# Designing a minibinder against TonB

The target is the energy transducer TonB from Comamonas.

Target sequence: MDVGPQARYRRPPVIHASWFPDGLRTHVVFRLEVTPQGKLGRLAYLPADTDPRIVTAIMQSLQRWKFRPGMRQGRPVTACFEQPYDLVFPAKTGASADAPSAGSYQN

Starting binder sequence: EDEIVVEDPDGAEIRLPLSKARSFFGDEVSEETVVIKANGVTAVIEREGDRLWVFYLDENGDSVTDPAKLQELIERFRAAQ

This is the structural model for those sequences.
Amino acid sequence: MDVGPQARYRRPPVIHASWFPDGLRTHVVFRLEVTPQGKLGRLAYLPADTDPRIVTAIMQSLQRWKFRPGMRQGRPVTACFEQPYDLVFPAKTGASADAPSAGSYQN
Amino acid sequence: EDEIVVEDPDGAEIRLPLSKARSFFGDEVSEETVVIKANGVTAVIEREGDRLWVFYLDENGDSVTDPAKLQELIERFRAAQ
């Protein structure tokens, strides 16, 4: 393959910080199959224990992406493309509590 | 119970019950691909060197294109684990 597939238009996933009030730091990689027509094919991701809401949000954003297919000898071919996501959401700010398992409140 | 062990080049292991995989997919389970079915959801784990990729199939064995359906399938699959 002379040229790999590329994203020519991207949108970030919509992930709500309220989903993770205790904070979240995760690194997810999607492997995207791009067809000769520049369409998204099969998806795979790692790690397998990624929160399903994150997976869904990323998949939703990917439906809006536009792709240029991979090329071999001037011809478009099916090929895969890796897309990493570094997601960091700080823990929700709250007052210190003597019994953290009992709950928290904001100052 | 017998388990399928998927080992990456660095020796990391994922252990999966063989009986569960065979009950849903028959005898086509291989060392480079592990297939698990639970609650009507199929998870496929593919080894690529030291990385393990996952994707999901629905009740008909079809790739999932709807994001909301994918979330439902993942949650349903994990509830059985």

Every structure and every change in binding described here is a computed prediction, not a measurement.

## The binder's strands and helix

The first variant carries L16I and F24Y in the binder's strands and R78Q in its helix. The old residues have no assignable contacts, since the starting design cannot be placed reliably on TonB. The prediction: a better binder, which becomes the running best. Gln78 hydrogen-bonds to the backbone of target Ala48 and Thr50, while Ile16 and Tyr24 find no lasting partner. The glutamine may anchor the helix, but its effect is not isolated.

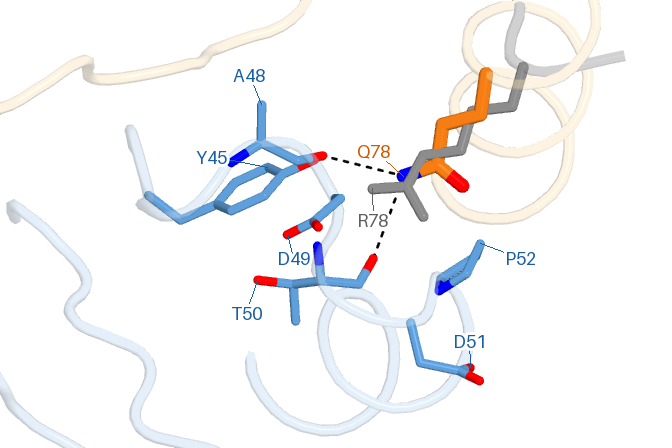
R78Q beside target Ala48 and Thr50, with the old side chain gray, the new one orange and target residues blue. These views use one predicted model apiece and draw its polar contacts as dashes; the description keeps to bonds found in a majority of the models.

W53Q and F55Y alter the binder's sixth strand. Trp53 lies against target Val29, Phe30, Arg31, Ala44, Tyr45, Leu46 and Glu82, and Phe55 against target Arg42 and Ala44. Per the model, the pair probably impairs recognition severely. No dependable binding geometry remains, plausibly because glutamine cannot cover the broad patch beneath the indole, although the added hydroxyl may also matter.

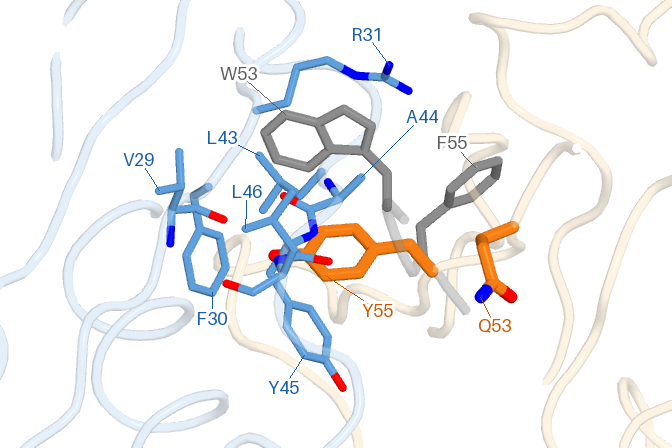
W53Q and F55Y laid onto the earlier pose, near target Val29, Arg31, Ala44 and Leu46.

F55I alone replaces the ring resting on target Arg42 and Ala44. Bearing this substitution, the binder is predicted to bind less strongly. Its placement becomes uncertain, suggesting that a shorter, branched side chain cannot stand in for the flat ring.

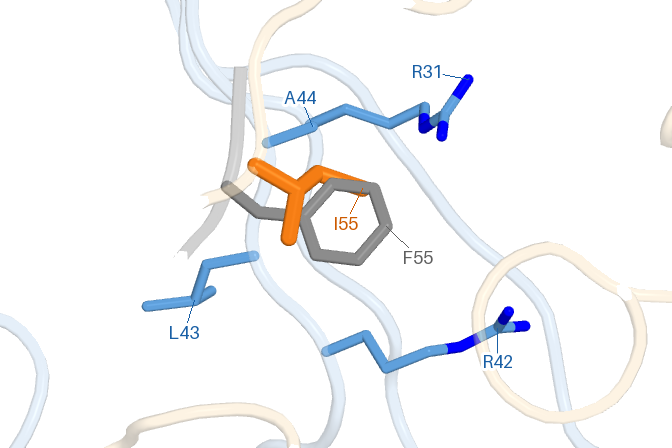
F55I near target Arg42 and Ala44.

Next come E28I, L52R and Y56R. The binder's loop residue Glu28 has no regular partner, Leu52 grazes target Tyr45 and Leu46, and Tyr56 packs against and hydrogen-bonds to that same Tyr45. By the model's reckoning, this variant is a far weaker binder than the running best. It has no reliable pose, perhaps because two arginines bring charge to a largely nonpolar patch.

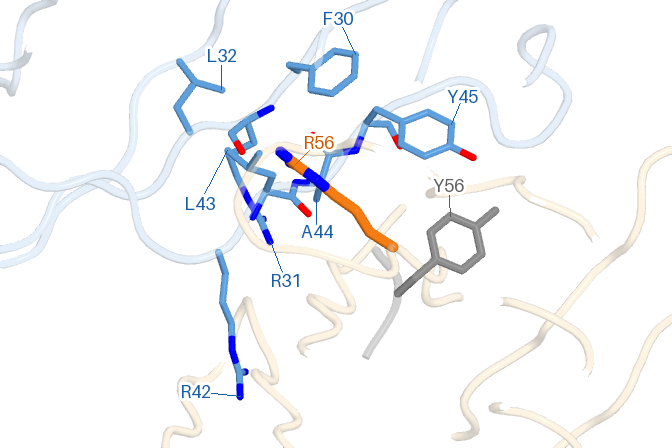
Y56R laid onto the earlier pose, near target Leu43, Ala44 and Tyr45.

E28F, F55A and Q78F change the unengaged Glu28, the ring over target Arg42 and Ala44, and the glutamine bonded to target Ala48 and Thr50. With these mutations, the modelled binder may well bind far less avidly. Again it finds no convincing position. Losing the Phe55 ring is a likely contributor, given F55I.

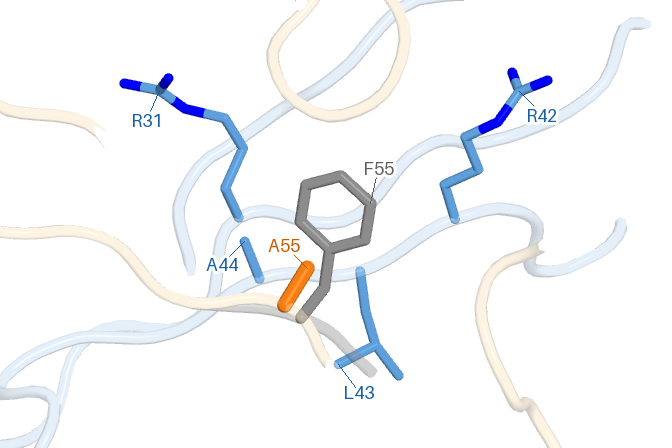
F55A near target Arg42 and Ala44.

## Strand pairing and nearby contacts

P17K changes a proline in the binder's second strand that has no persistent target contact. The prediction: a far better binder, and the new running best. The pose shifts, and Lys17 forms a backbone-to-backbone hydrogen bond with target Asp86. Binder Asp2 gains a salt bridge to target Arg10, Ile4 meets target Pro12, and Asp8 bonds to the backbone of target Ala17. Proline lacks an amide hydrogen and fits strands poorly, so the benefit may come from restoring an ordinary backbone more than from adding charge.

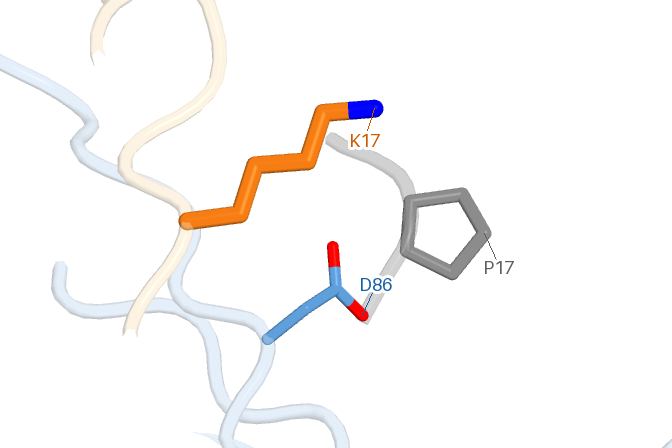
P17K beside target Asp86, with the old binder laid onto the new pose.

G26P, in a loop, and A80G, in the helix, replace residues that do not consistently reach TonB. Per the model, they probably leave recognition intact, and neither is kept. Pro26 rests on target Thr78 and Ala79, while Gly80 stays unengaged. The added packing brings no evident net gain.

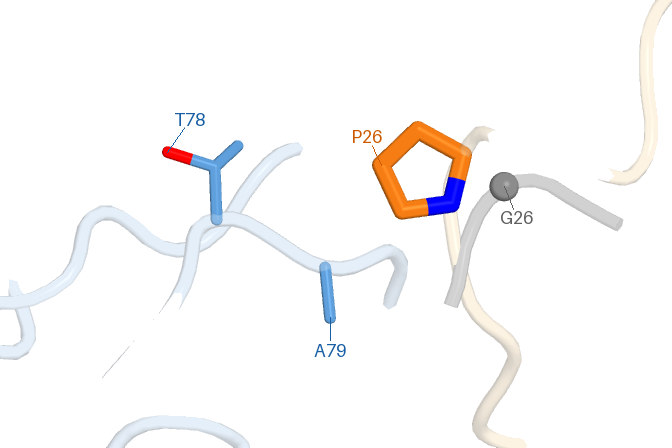
G26P beside target Thr78 and Ala79.

D8Q and Y24E affect the first and third strands. Asp8 touches target Ala17 and bonds to its backbone; Tyr24 packs and pairs backbones with target Cys80 and hydrogen-bonds to target Glu82. Bearing both substitutions, the binder is expected to bind far less strongly. Gln8 disengages, Glu24 merely brushes target Ala79, and binder Ile14 leaves target Ile15, His16 and Ala17. Repulsion between Glu24 and target Glu82 is plausible, though either mutation could be responsible.

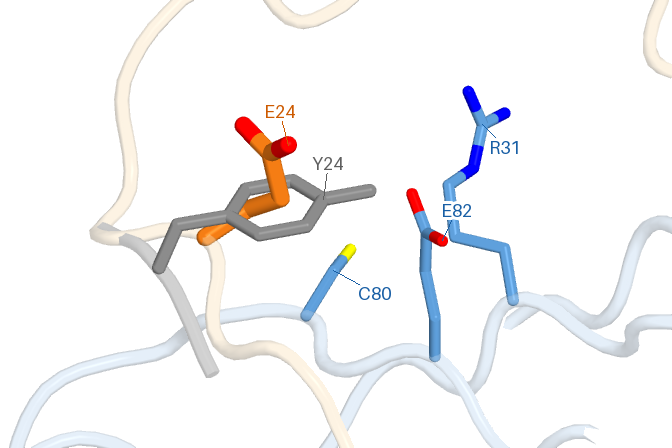
Y24E near target Arg31, Cys80 and Glu82.

S23A, E46T and Q71R replace three polar residues. In the strands, Ser23 lies against target Gly4 and Pro5, bonding to the latter's backbone, and Glu46 forms a salt bridge with target Arg31. In the helix, Gln71 contacts target Pro52, Arg53 and Thr56, hydrogen-bonding to the threonine. By the model's reckoning, this variant is a much weaker binder than the running best. Ala23 and Thr46 lose their partners, and Arg71 only skims target Thr56. The pose shifts, gaining contacts at target Arg42 and Leu43 but shedding those at Arg10, Pro12 and Ala17. The original polar groups probably help hold the binder in register.

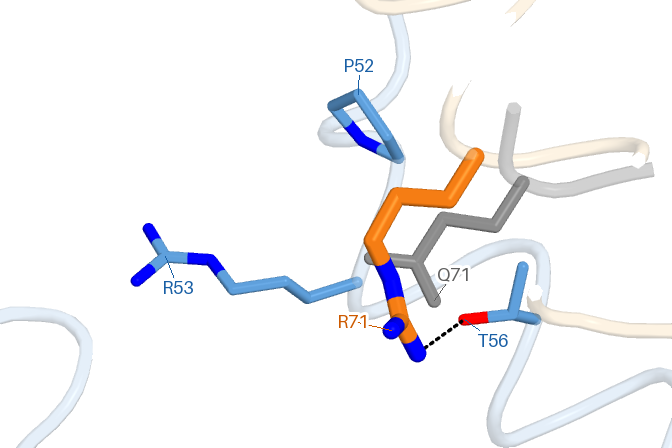
Q71R near target Pro52, Arg53 and Thr56.

## Around the helix face

E13V changes a strand residue that grazes target Val88 and Pro90, while I74L changes a helix residue nestled against target Tyr45, Pro52 and Val55. With both, the modelled binder may well bind less avidly. Val13 remains peripheral, but Leu74 loses target Tyr45 and binder Gln71 loses target Pro52, which points tentatively to the helix mutation.

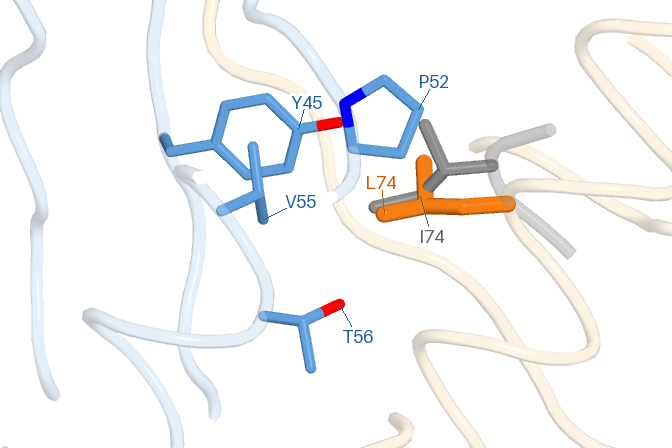
I74L among target Tyr45, Pro52, Val55 and Thr56.

S63W enlarges a loop residue in faint contact with target Arg42 and Leu43. The prediction: essentially no change in binding, so serine stays. Trp63 leans on target Gly41 and Arg42, perhaps too superficially for its bulk to help.

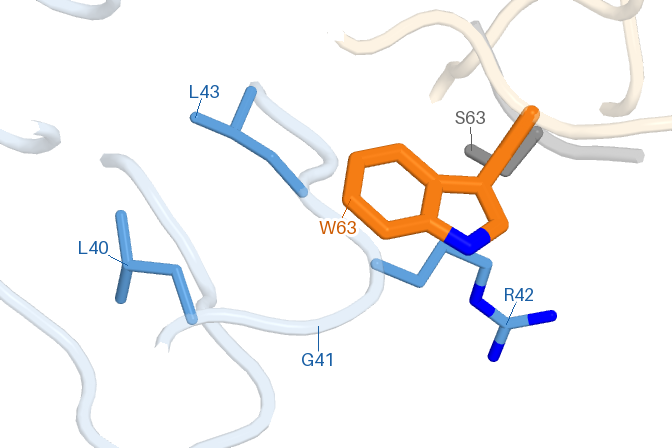
S63W near target Gly41, Arg42 and Leu43.

I16L, Y24F and Q78R restore three starting residues. In the current pose, Ile16 contacts target Pro13, Ile15 and Leu87; Tyr24 engages target Cys80 and Glu82; and Gln78 meets target Ala48, Thr50 and Pro52. Per the model, the reversal probably impairs recognition greatly. Leu16 now touches target Pro12, Pro13, Tyr85 and Leu87, and Arg78 keeps the bonds to the target backbone. Phe24 still pairs with target Cys80 but lacks the hydroxyl to bond with Glu82. Elsewhere, contacts are traded, and binder Leu18 leaves target Trp65. The missing hydroxyl may matter, but the contacts do not fully explain so large a drop.

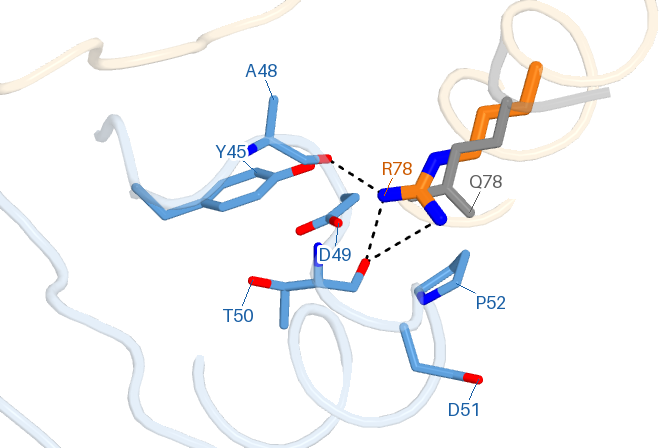
Q78R beside target Ala48, Asp49, Thr50 and Pro52.

I74L now appears alone, replacing the isoleucine against target Tyr45, Pro52 and Val55. Bearing this substitution, the binder is predicted to bind less strongly. Leu74 retains only target Pro52, which binder Gln71 and Glu75 both lose, and Gln78 drops its bond to target Ala48. Since leucine and isoleucine are isomers, shape seems to be what seats this helix.

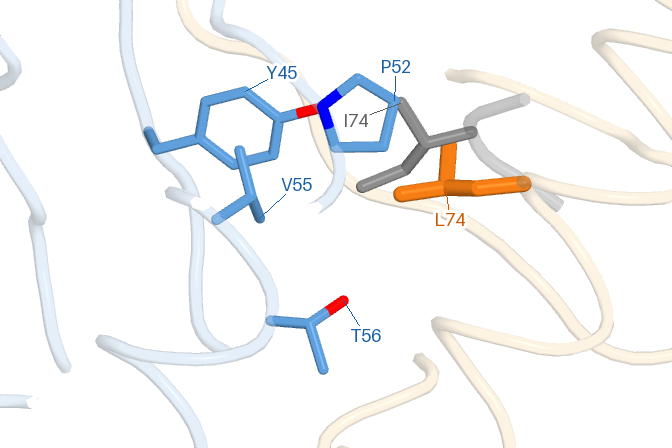
I74L near target Tyr45, Pro52 and Val55.

I74N puts a polar amide at the same nonpolar site. By the model's reckoning, the I74N variant is a weaker binder than the running best. Asn74 touches target Ala48 instead, and despite new contacts elsewhere, binder Val54 loses its backbone pairing with target Tyr45. Like leucine, asparagine apparently cannot reproduce isoleucine's fit.

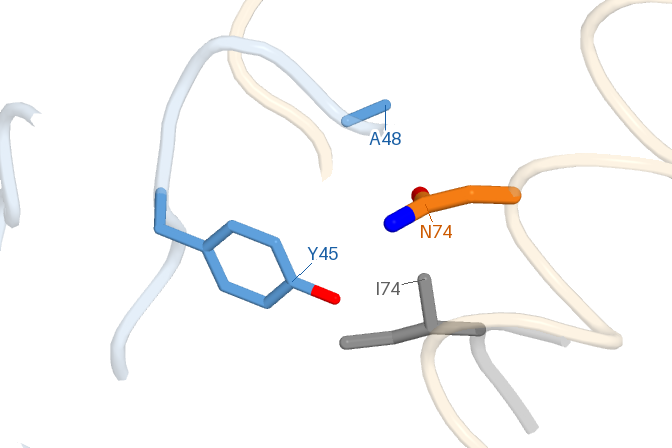
I74N near target Tyr45 and Ala48, with the old binder laid onto the new pose.

## The loops and the sixth strand

S19V, R51I and L52I come together. Ser19 makes backbone hydrogen bonds with target Gln83 and Pro84, Arg51 lies on target Leu46 and forms a salt bridge with target Glu82, and Leu52 brushes target Tyr45 and Leu46. With these mutations, the modelled binder may well bind much less avidly. Val19 keeps the backbone bonds and Ile52 remains marginal, but Ile51 loses the salt bridge and scarcely reaches target Leu46. That loss is the likeliest cause, though it is not tested separately.

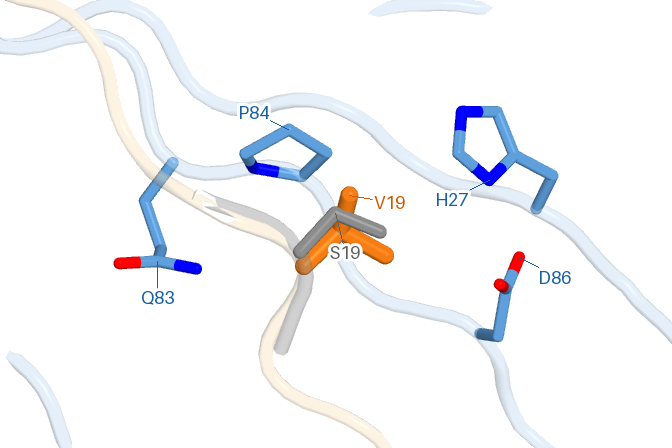
S19V near target Gln83, Pro84 and Asp86.

W53F shrinks the ring system covering the patch around target Val29, Arg31 and Tyr45. The prediction: about the same binding, and tryptophan is retained. Phe53 gives up target Phe30 and Glu82 but holds Val29, Arg31, Ala44, Tyr45 and Leu46. One aromatic ring appears sufficient for the middle of this patch.

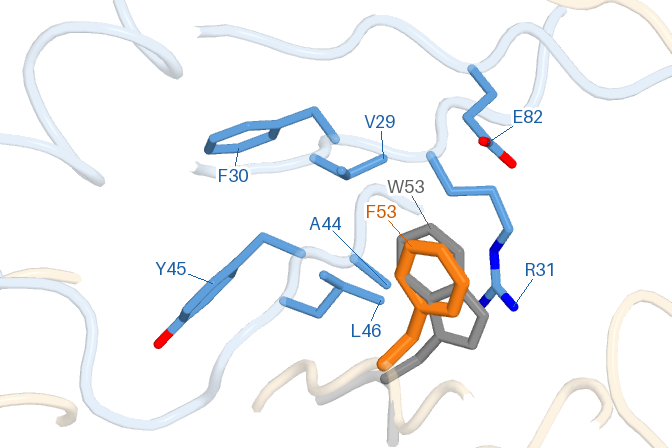
W53F over target Val29, Arg31, Ala44, Tyr45 and Leu46.

G26P returns alongside E31V, both at binder loop positions with no stable hold on TonB. Per the model, the pair probably enhances recognition, and it is carried forward. Pro26 lightly touches target Thr78, Ala79 and Cys80, while Val31 has no lasting contact. These contacts hardly explain the gain. Proline may stiffen the loop, but it gives no improvement when paired with A80G, so neither mutation can be credited alone.

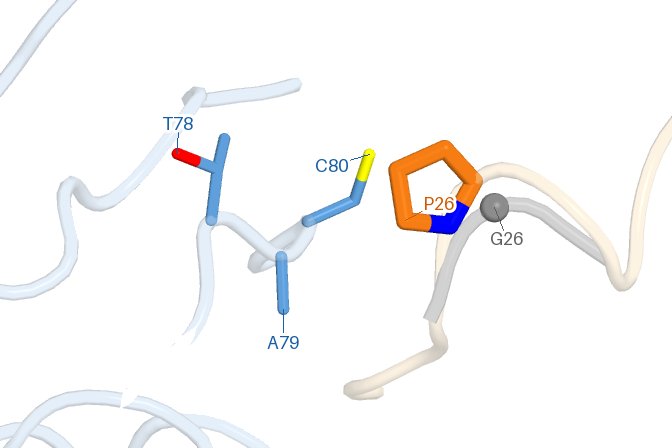
G26P near target Thr78, Ala79 and Cys80.

## The whole interface

The best design overall carries L16I, P17K, F24Y, G26P, E31V and R78Q. It is predicted to bind far better than the starting design, with a confidently modelled interface.

Final sequence: EDEIVVEDPDGAEIRIKLSKARSYFPDEVSVETVVIKANGVTAVIEREGDRLWVFYLDENGDSVTDPAKLQELIERFQAAQ

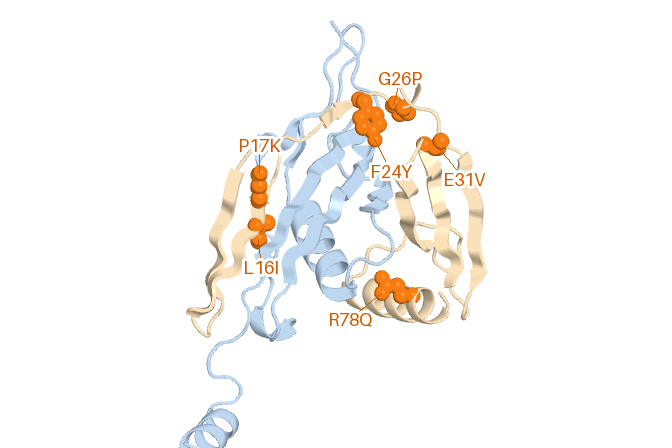
The final complex, with the target pale blue, the binder pale orange and side chains that differ from the start as orange spheres.

The predictions favor a binder that pairs backbones with TonB, joining binder positions 15, 17, 19, 22 and 24 to the target stretch from Cys80 to Val88, and binder Val54 to target Tyr45. Single mutations support lysine over proline at binder position 17, tryptophan or phenylalanine at 53, phenylalanine at 55 and isoleucine at 74.

Less directly, grouped mutations favor keeping the binder's nonpolar Ile16, its hydrogen-bonding aromatics Tyr24 and Tyr56, and its polar Asp8, Ser23, Gln71 and Gln78. They also favor complementary charges, with Glu46 facing target Arg31 and Arg51 facing target Glu82. The choices to avoid, on these predictions, are proline at 17, loss of the ring at 55, and leucine or asparagine at 74, and probably also polar or charged replacements for the other interface aromatics.